The target was transcription elongation factor 1 homolog, a eukaryotic protein, and the binder was a nanobody; residues are numbered sequentially along each chain shown.

Target sequence: MGKRKSRTKPPPKKRLDKLDMVFNCPFCNHEKTVDCLFDRGNKIAELSCGVCKESYNTSINNLTEAVDVYSEWIDECERANDFEDPA

Starting nanobody sequence: QVQLQESGGGLVQAGGSLRLSCAASGSTISDYTMDWDRQAPGKQRELVATIFVLGKTDYADSVKGRFTISRDNAKNTVYLQMNSLKPEDTAVYYCNARESKVRGRGASYWGQGTQVTVSS

Predicted complex (target, then binder):
Amino acid sequence: MGKRKSRTKPPPKKRLDKLDMVFNCPFCNHEKTVDCLFDRGNKIAELSCGVCKESYNTSINNLTEAVDVYSEWIDECERANDFEDPA
Amino acid sequence: QVQLQESGGGLVQAGGSLRLSCAASGSTISDYTMDWDRQAPGKQRELVATIFVLGKTDYADSVKGRFTISRDNAKNTVYLQMNSLKPEDTAVYYCNARESKVRGRGASYWGQGTQVTVSS
Repeated sequence: MGKRKSRTKPPPKKRLDKLDMVFNCPFCNHEKTVDCLFDRGNKIAELSCGVCKESYNTSINNLTEAVDVYSEWIDECERANDFEDPA
Repeated sequence: QVQLQESGGGLVQAGGSLRLSCAASGSTISDYTMDWDRQAPGKQRELVATIFVLGKTDYADSVKGRFTISRDNAKNTVYLQMNSLKPEDTAVYYCNARESKVRGRGASYWGQGTQVTVSS
């Protein structure tokens, strides 16, 4: 009874779905409007807001997750505020 | 800095089709989010279609199903295929390249526009 079964092969590697790892937009402040798309072949990820259409893209590696990309975008926004928006 | 030049506009009968082109120089468009906007006389500019860096597309409801944005990175050109044209599609169509920026304040580059006129 060889049951080592085949559940071994089907890796849903295609970026699990764009999944509802949706985030709040740092520009228009709408909740859950930013989603993340991965191109693992070219090692790029892109966030985009469905409301204001602002976006961010960055290089990724095998371990990068959507929250890592979003955190980077937020960090870049914070850095830009310090530079362009002197209060 | 990127420079954009639209072409392909003209006069067309209602129900017809046109393909607009937006040729870029100075930088590769693969690094930018690309938009088509339009503005009819006396109206506010309207976002028509967007193609993001990774190829996701988005459309205004008024053109969804009739217009298709696409990009050819080898020719550094963005296209807008416009089918089933209506008189209300008459406008100057502008191409826009915008940086993926952290505050919506990334550089934004505009072409000079191409006129599309749809006759009934």

Both the structures and the outcomes described here were computed: every change in binding is a prediction, and none was measured.

The first variant, F52K/S100V, changed one residue in CDR2 and one in CDR3, and was predicted to bind much more weakly than the starting design, which therefore remained the best design so far. Phe52 of the binder had packed against Glu46, Ser48, Lys53 and Ser55 on the target's strands, while the side chain of Ser100 had hydrogen-bonded to the backbone of Asn57. With both residues replaced, the model gave no dependable placement of the binder. A likely reason is that lysine could not replace the broad aromatic surface of Phe52, although the two mutations were not separated.

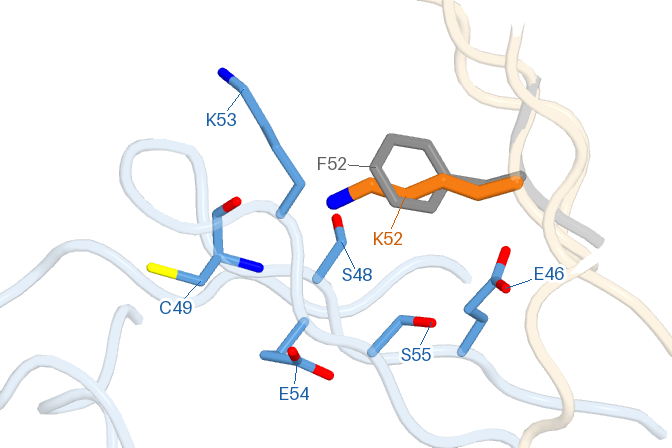
The F52K mutation laid onto the earlier design's pose, with the old side chain in gray, the new one in orange and target residues including Glu46, Ser48, Lys53 and Ser55 in blue. Only one of the repeated predictions is pictured each time, with dashes for its possible hydrogen bonds; a bond that most other predictions lack is treated as absent in the text.

F52Y/V53A altered two neighboring CDR2 residues, and it too was expected to be a weaker binder than the starting design, by a plain margin. Tyr52 still packed on the target's Ser48, Lys53 and Ser55 but no longer on Glu46. Ala53 kept the backbone hydrogen bond to Glu46 that Val53 had made. The lost packing may have contributed, but the pair leaves open which mutation mattered more. Neither was carried forward.

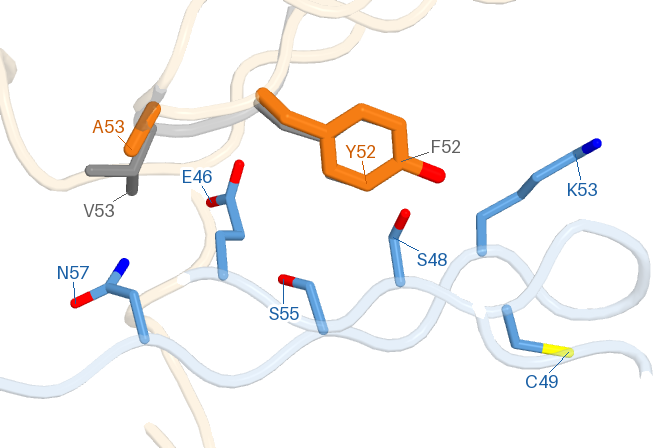
The F52Y and V53A mutations beside target residues including Glu46, Ser48, Lys53 and Ser55.

L54Y, a single mutation in CDR2, was predicted to diminish binding greatly, and the starting design was kept. Leu54 had packed on the target's Leu37, Asp39, Ile44, Ala45 and Glu46, a largely greasy patch of strand residues, and its backbone had hydrogen-bonded to Glu46. The tyrosine variant had no reliable predicted placement. The larger, more polar ring was probably a poor substitute for a compact aliphatic side chain.

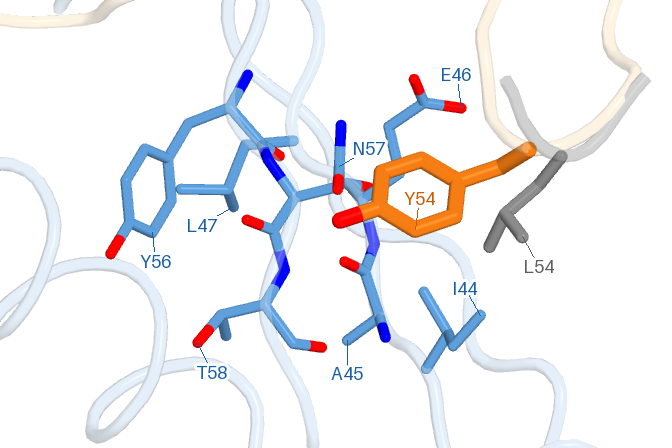
The L54Y mutation laid onto the earlier design's pose, near Ile44, Ala45 and Glu46 of the target.

L54I/G104S combined a CDR2 mutation with one in CDR3, and was predicted to bind more tightly than the starting design, so both mutations were carried forward. Ile54 held on to Leu37, Asp39, Ile44 and Glu46, gave up Ala45 and gained Phe38, with its backbone hydrogen bond to Glu46 intact. Gly104 had only light contact with the target's Phe27 and Glu54, and Ser104 showed no steady contact at all. Nearby, the binder's Arg103 lost its packing and hydrogen bond to Asn81. Isoleucine's branched shape may have suited the patch, but the gain belongs to the pair.

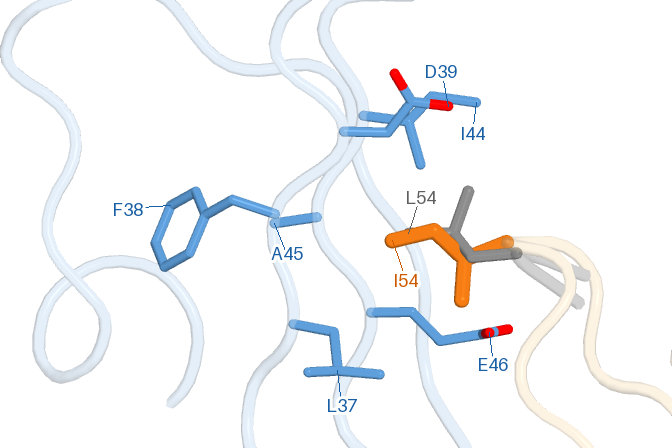
The L54I mutation beside Leu37, Phe38, Asp39, Ile44, Ala45 and Glu46 of the target.

F52L/V102I, built on that new best design, paired a CDR2 mutation with one in CDR3 and was expected to be a far weaker binder. Phe52 still packed on Glu46, Ser48, Lys53 and Ser55, and Val102 packed on Tyr56 and on Glu76 and Cys77 of a target helix. The variant had no trustworthy predicted arrangement at either position. Loss of the aromatic ring at 52 is one plausible cause, though this pair alone could not settle it. The best design so far stayed as it was.

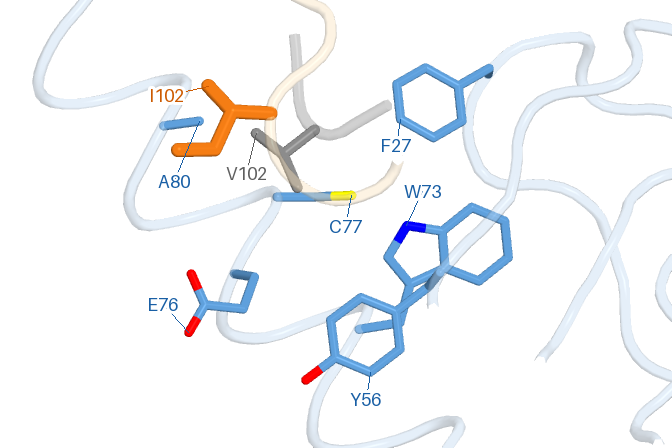
The V102I mutation beside target residues including Tyr56, Glu76, Cys77 and Ala80.

V102L tested the CDR3 position alone, and the prediction was plainly weaker binding. Where Val102 had touched Tyr56, Glu76 and Cys77, Leu102 packed only on Glu76, and the binder's neighboring Ser100 lost its packing on Tyr56. The longer side chain may have fitted less well than valine in this space between strand and helix. Valine was retained.

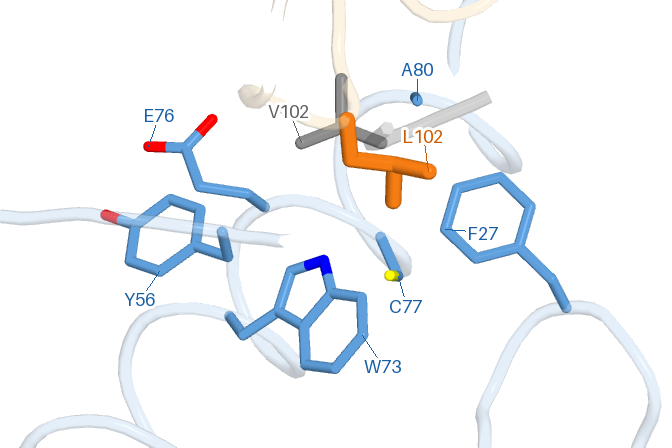
The V102L mutation beside target residues including Tyr56, Glu76, Cys77 and Ala80.

K56R kept a positive charge in CDR2, yet was predicted to bind more weakly than the best design so far, which was left unchanged. Lys56 had formed a salt bridge with the target's Asp35, packed on Leu37 and hydrogen-bonded to Ser48. Arg56 kept all of these and added a salt bridge and a hydrogen bond to Glu46. Elsewhere in the binder, Arg105 gained packing on Ala80 while Phe52 lost its packing on Lys53. These contacts do not explain the result: on paper, the mutation gained more than it lost.

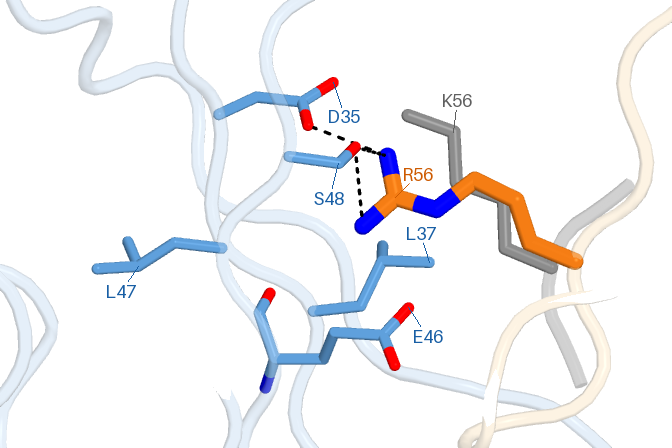
The K56R mutation beside Asp35, Leu37, Glu46 and Ser48 of the target.

S100T made a small change in CDR3, adding one methyl group, and was expected to be a weaker binder by a plain margin. Ser100 had packed on Tyr56, and its side chain had hydrogen-bonded to both the backbone and the side chain of Asn57. Thr100 kept only the side-chain bond to Asn57. The extra bulk may have disturbed a snug fit, even though the hydroxyl group was preserved. Serine stayed in the best design so far.

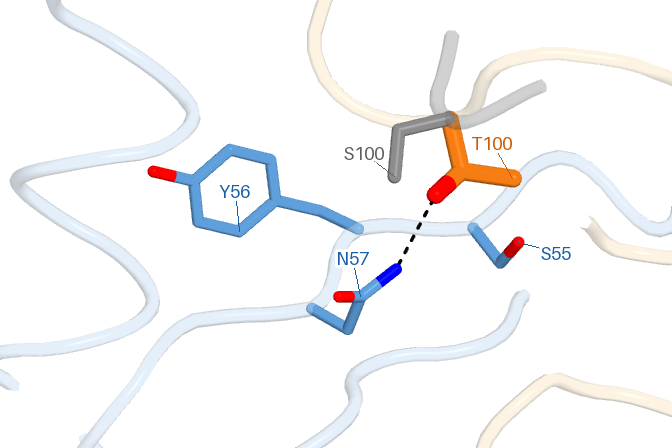
The S100T mutation beside Ser55, Tyr56 and Asn57 of the target.

F52L, now made by itself, was predicted to diminish binding by a large margin. Of the four target residues that Phe52 had packed against, Leu52 reached only Glu46, losing Ser48, Lys53 and Ser55. The binder's Lys56 also lost its hydrogen bond to Ser48. Leucine lacks the flat aromatic surface of phenylalanine, which probably accounts for much of the lost packing. The mutation was not carried forward.

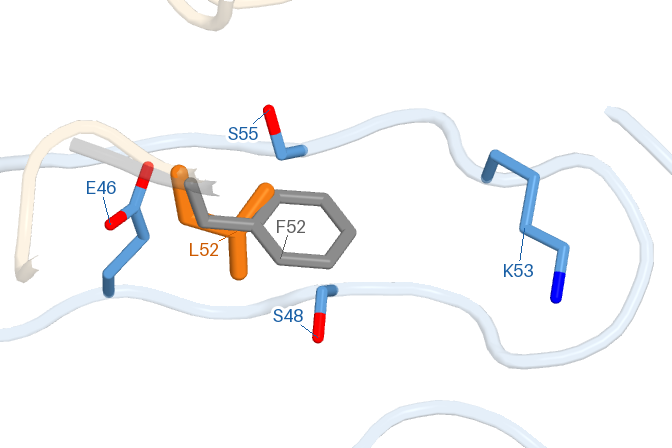
The F52L mutation beside Glu46, Ser48, Lys53 and Ser55 of the target.

R98N/K101P replaced two basic residues of CDR3, and was predicted to bind far more weakly than the best design so far, which was retained. The side chain of Arg98 had hydrogen-bonded to the backbone of the target's Lys53 and formed a salt bridge with Glu54. Lys101 had packed on Phe27 and Glu54, with a backbone-to-backbone hydrogen bond to Ser55. The model could not place the double variant dependably. Removing two positive charges near acidic Glu54 may have hurt, but the two effects cannot be told apart here.

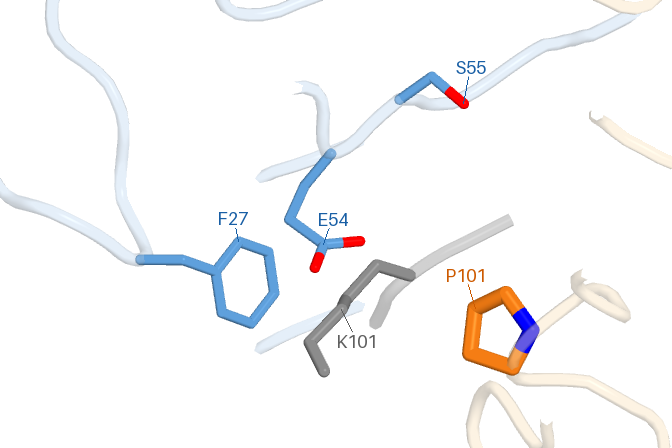
The K101P mutation laid onto the earlier design's pose, beside Phe27, Glu54 and Ser55 of the target.

R98I/S100L put greasy side chains at two polar CDR3 positions and was likewise expected to be a much weaker binder. At stake were Arg98's bonds to Lys53 and Glu54, and Ser100's packing on Tyr56 and hydrogen bonds to Asn57. No dependable placement emerged for the variant. Neither isoleucine nor leucine can form side-chain hydrogen bonds or salt bridges, a probable reason for the drop, shared between the two. The best design so far did not change.

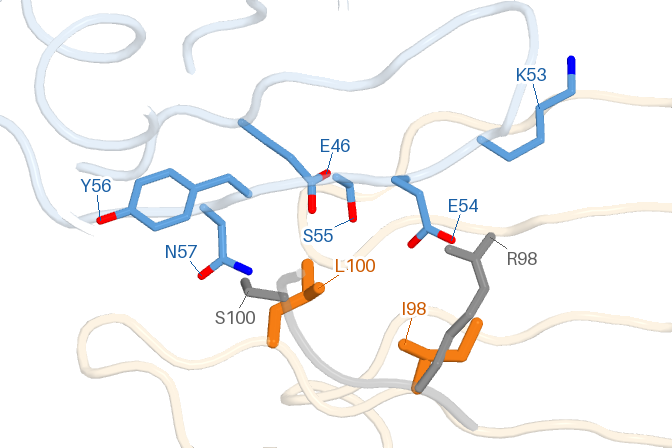
The S100L and R98I mutations laid onto the earlier design's pose, beside target residues including Lys53, Glu54, Tyr56 and Asn57.

K56D reversed the charge at its CDR2 position, and a large loss of binding was predicted. Asp56 still packed on Leu37, but the salt bridge with Asp35 and the hydrogen bond to Ser48 were gone, and the binder's Phe52 no longer packed on Lys53. Placing a negative charge near the target's own Asp35 would be expected to cause repulsion. Lysine was kept.

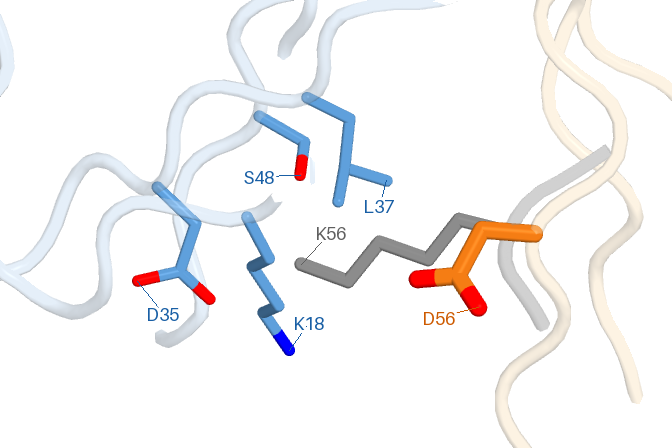
The K56D mutation beside target residues including Asp35, Leu37 and Ser48.

I54F put an aromatic ring at the CDR2 position that now held isoleucine, and was predicted to bind far more weakly than the best design so far. Ile54 had packed on Leu37, Phe38, Asp39, Ile44 and Glu46, with a backbone hydrogen bond to Glu46. For Phe54 there was no reliable predicted placement. Phenylalanine is as greasy as the patch would seem to want, so size and shape are the likelier problem. Isoleucine remained in place.

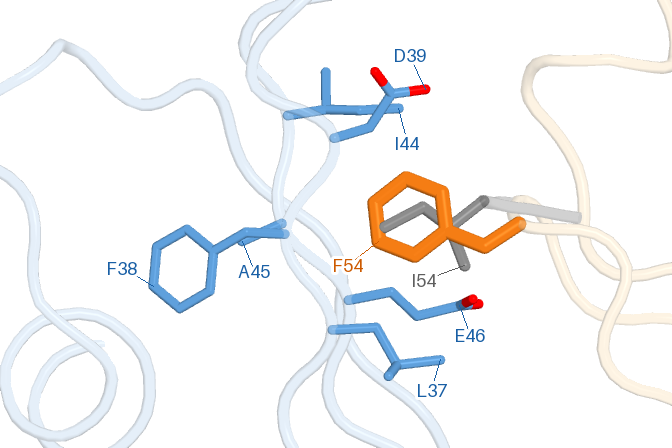
The I54F mutation beside Leu37, Phe38, Asp39, Ile44, Ala45 and Glu46 of the target.

V102W introduced a much larger side chain in CDR3 and was expected to be a weaker binder, though not drastically so. Trp102 packed on Glu76 and gained Ala80, but lost Tyr56 and Cys77, while the binder's Ser100 again lost its packing on Tyr56. The ring system was perhaps too bulky to sit between strand and helix as valine had. The best design so far kept its valine.

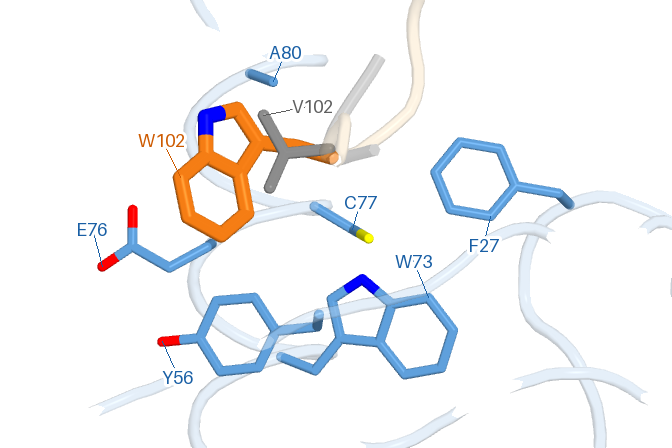
The V102W mutation beside target residues including Tyr56, Glu76, Cys77 and Ala80.

F52R/I54W changed two CDR2 residues at once, and binding was predicted to be greatly diminished. The originals had covered adjoining parts of the target: Phe52 lay on Glu46, Ser48, Lys53 and Ser55, and Ile54 on the patch around Leu37, Phe38 and Ile44. The model offered no dependable placement for the variant. Phe52's aromatic surface and Ile54's compact shape were lost together, so their shares in the result cannot be assigned. Neither mutation was carried forward.

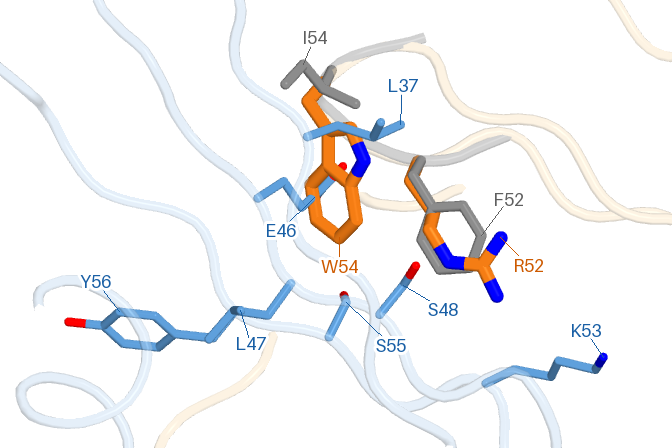
The I54W and F52R mutations laid onto the earlier design's pose, beside target residues including Leu37, Glu46, Lys53 and Ser55.

R98P examined the CDR3 arginine alone and was predicted to bind much more weakly than the best design so far. Arg98's side chain had bonded to the backbone of Lys53 and paired with Glu54; with proline there, no trustworthy placement was found. Proline has neither the charge nor the hydrogen-bonding side chain for those contacts, which probably explains much of the loss. Arginine was retained.

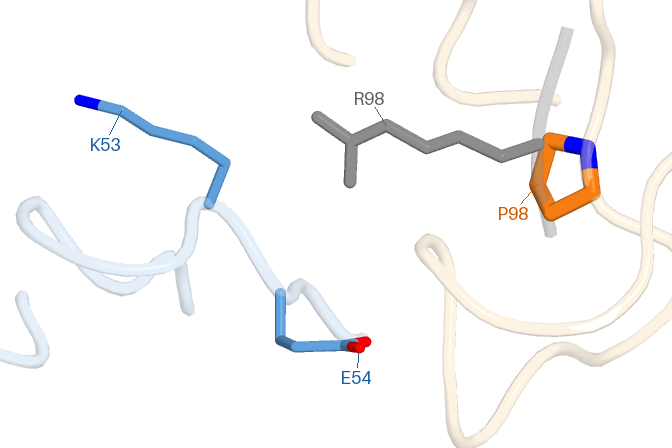
The R98P mutation beside Lys53 and Glu54 of the target.

K101R exchanged one basic CDR3 residue for another and was predicted to boost binding, becoming the new best design. Arg101 kept Lys101's packing on Phe27 and Glu54 and its backbone-to-backbone hydrogen bond with Ser55. It added a salt bridge with Glu54 and a hydrogen bond from its backbone to Trp73, and the binder's Val102 gained packing on Ala80. The new charge pairing with Glu54 is a plausible source of the improvement.

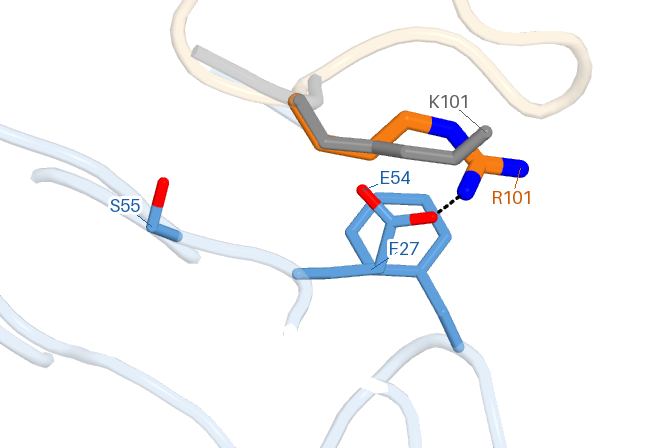
The K101R mutation beside Phe27, Glu54 and Ser55 of the target.

This design, carrying L54I, G104S and K101R, was the overall best, and was predicted to bind far more tightly than the starting nanobody.

Final nanobody sequence: QVQLQESGGGLVQAGGSLRLSCAASGSTISDYTMDWDRQAPGKQRELVATIFVIGKTDYADSVKGRFTISRDNAKNTVYLQMNSLKPEDTAVYYCNARESRVRSRGASYWGQGTQVTVSS

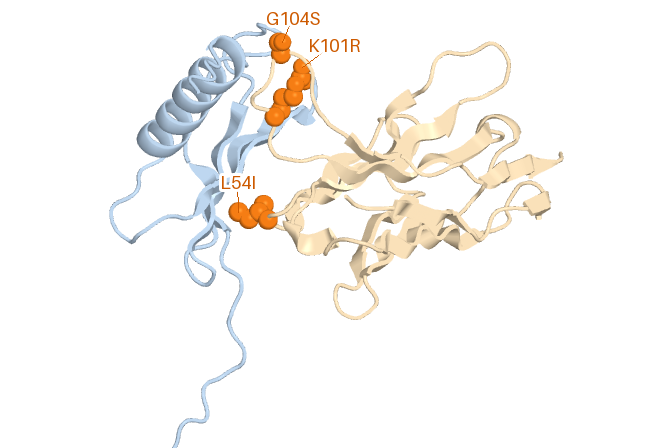
The whole final complex, with the target in pale blue, the binder in pale orange and the side chains that differ from the start as orange spheres.

Taken together, the predictions favor a binder that matches both the greasy and the charged parts of this site. At position 52 they favor phenylalanine, spread over Glu46, Ser48, Lys53 and Ser55; leucine alone was much worse, and tyrosine, lysine and arginine fared poorly in pairs. Position 54 calls for a compact aliphatic side chain against Leu37, Phe38 and Glu46. Tyrosine and phenylalanine each failed there alone, while isoleucine's advantage over leucine remains uncertain because it arrived with G104S.

Lysine is favored at 56, where a negative charge should be avoided, though the penalty for arginine is unexplained. Arginine at 98 appears important for reaching Lys53 and Glu54, and arginine at 101 adds a second partner for Glu54. Position 100 favors small, polar serine beside Tyr56 and Asn57; even threonine was worse. Position 102 favors valine against Tyr56, Glu76, Cys77 and Ala80, since both leucine and tryptophan lowered predicted binding. What the predictions warn against, then, is extra bulk at 54, 100 and 102, and the loss of positive charge at 56 and 98.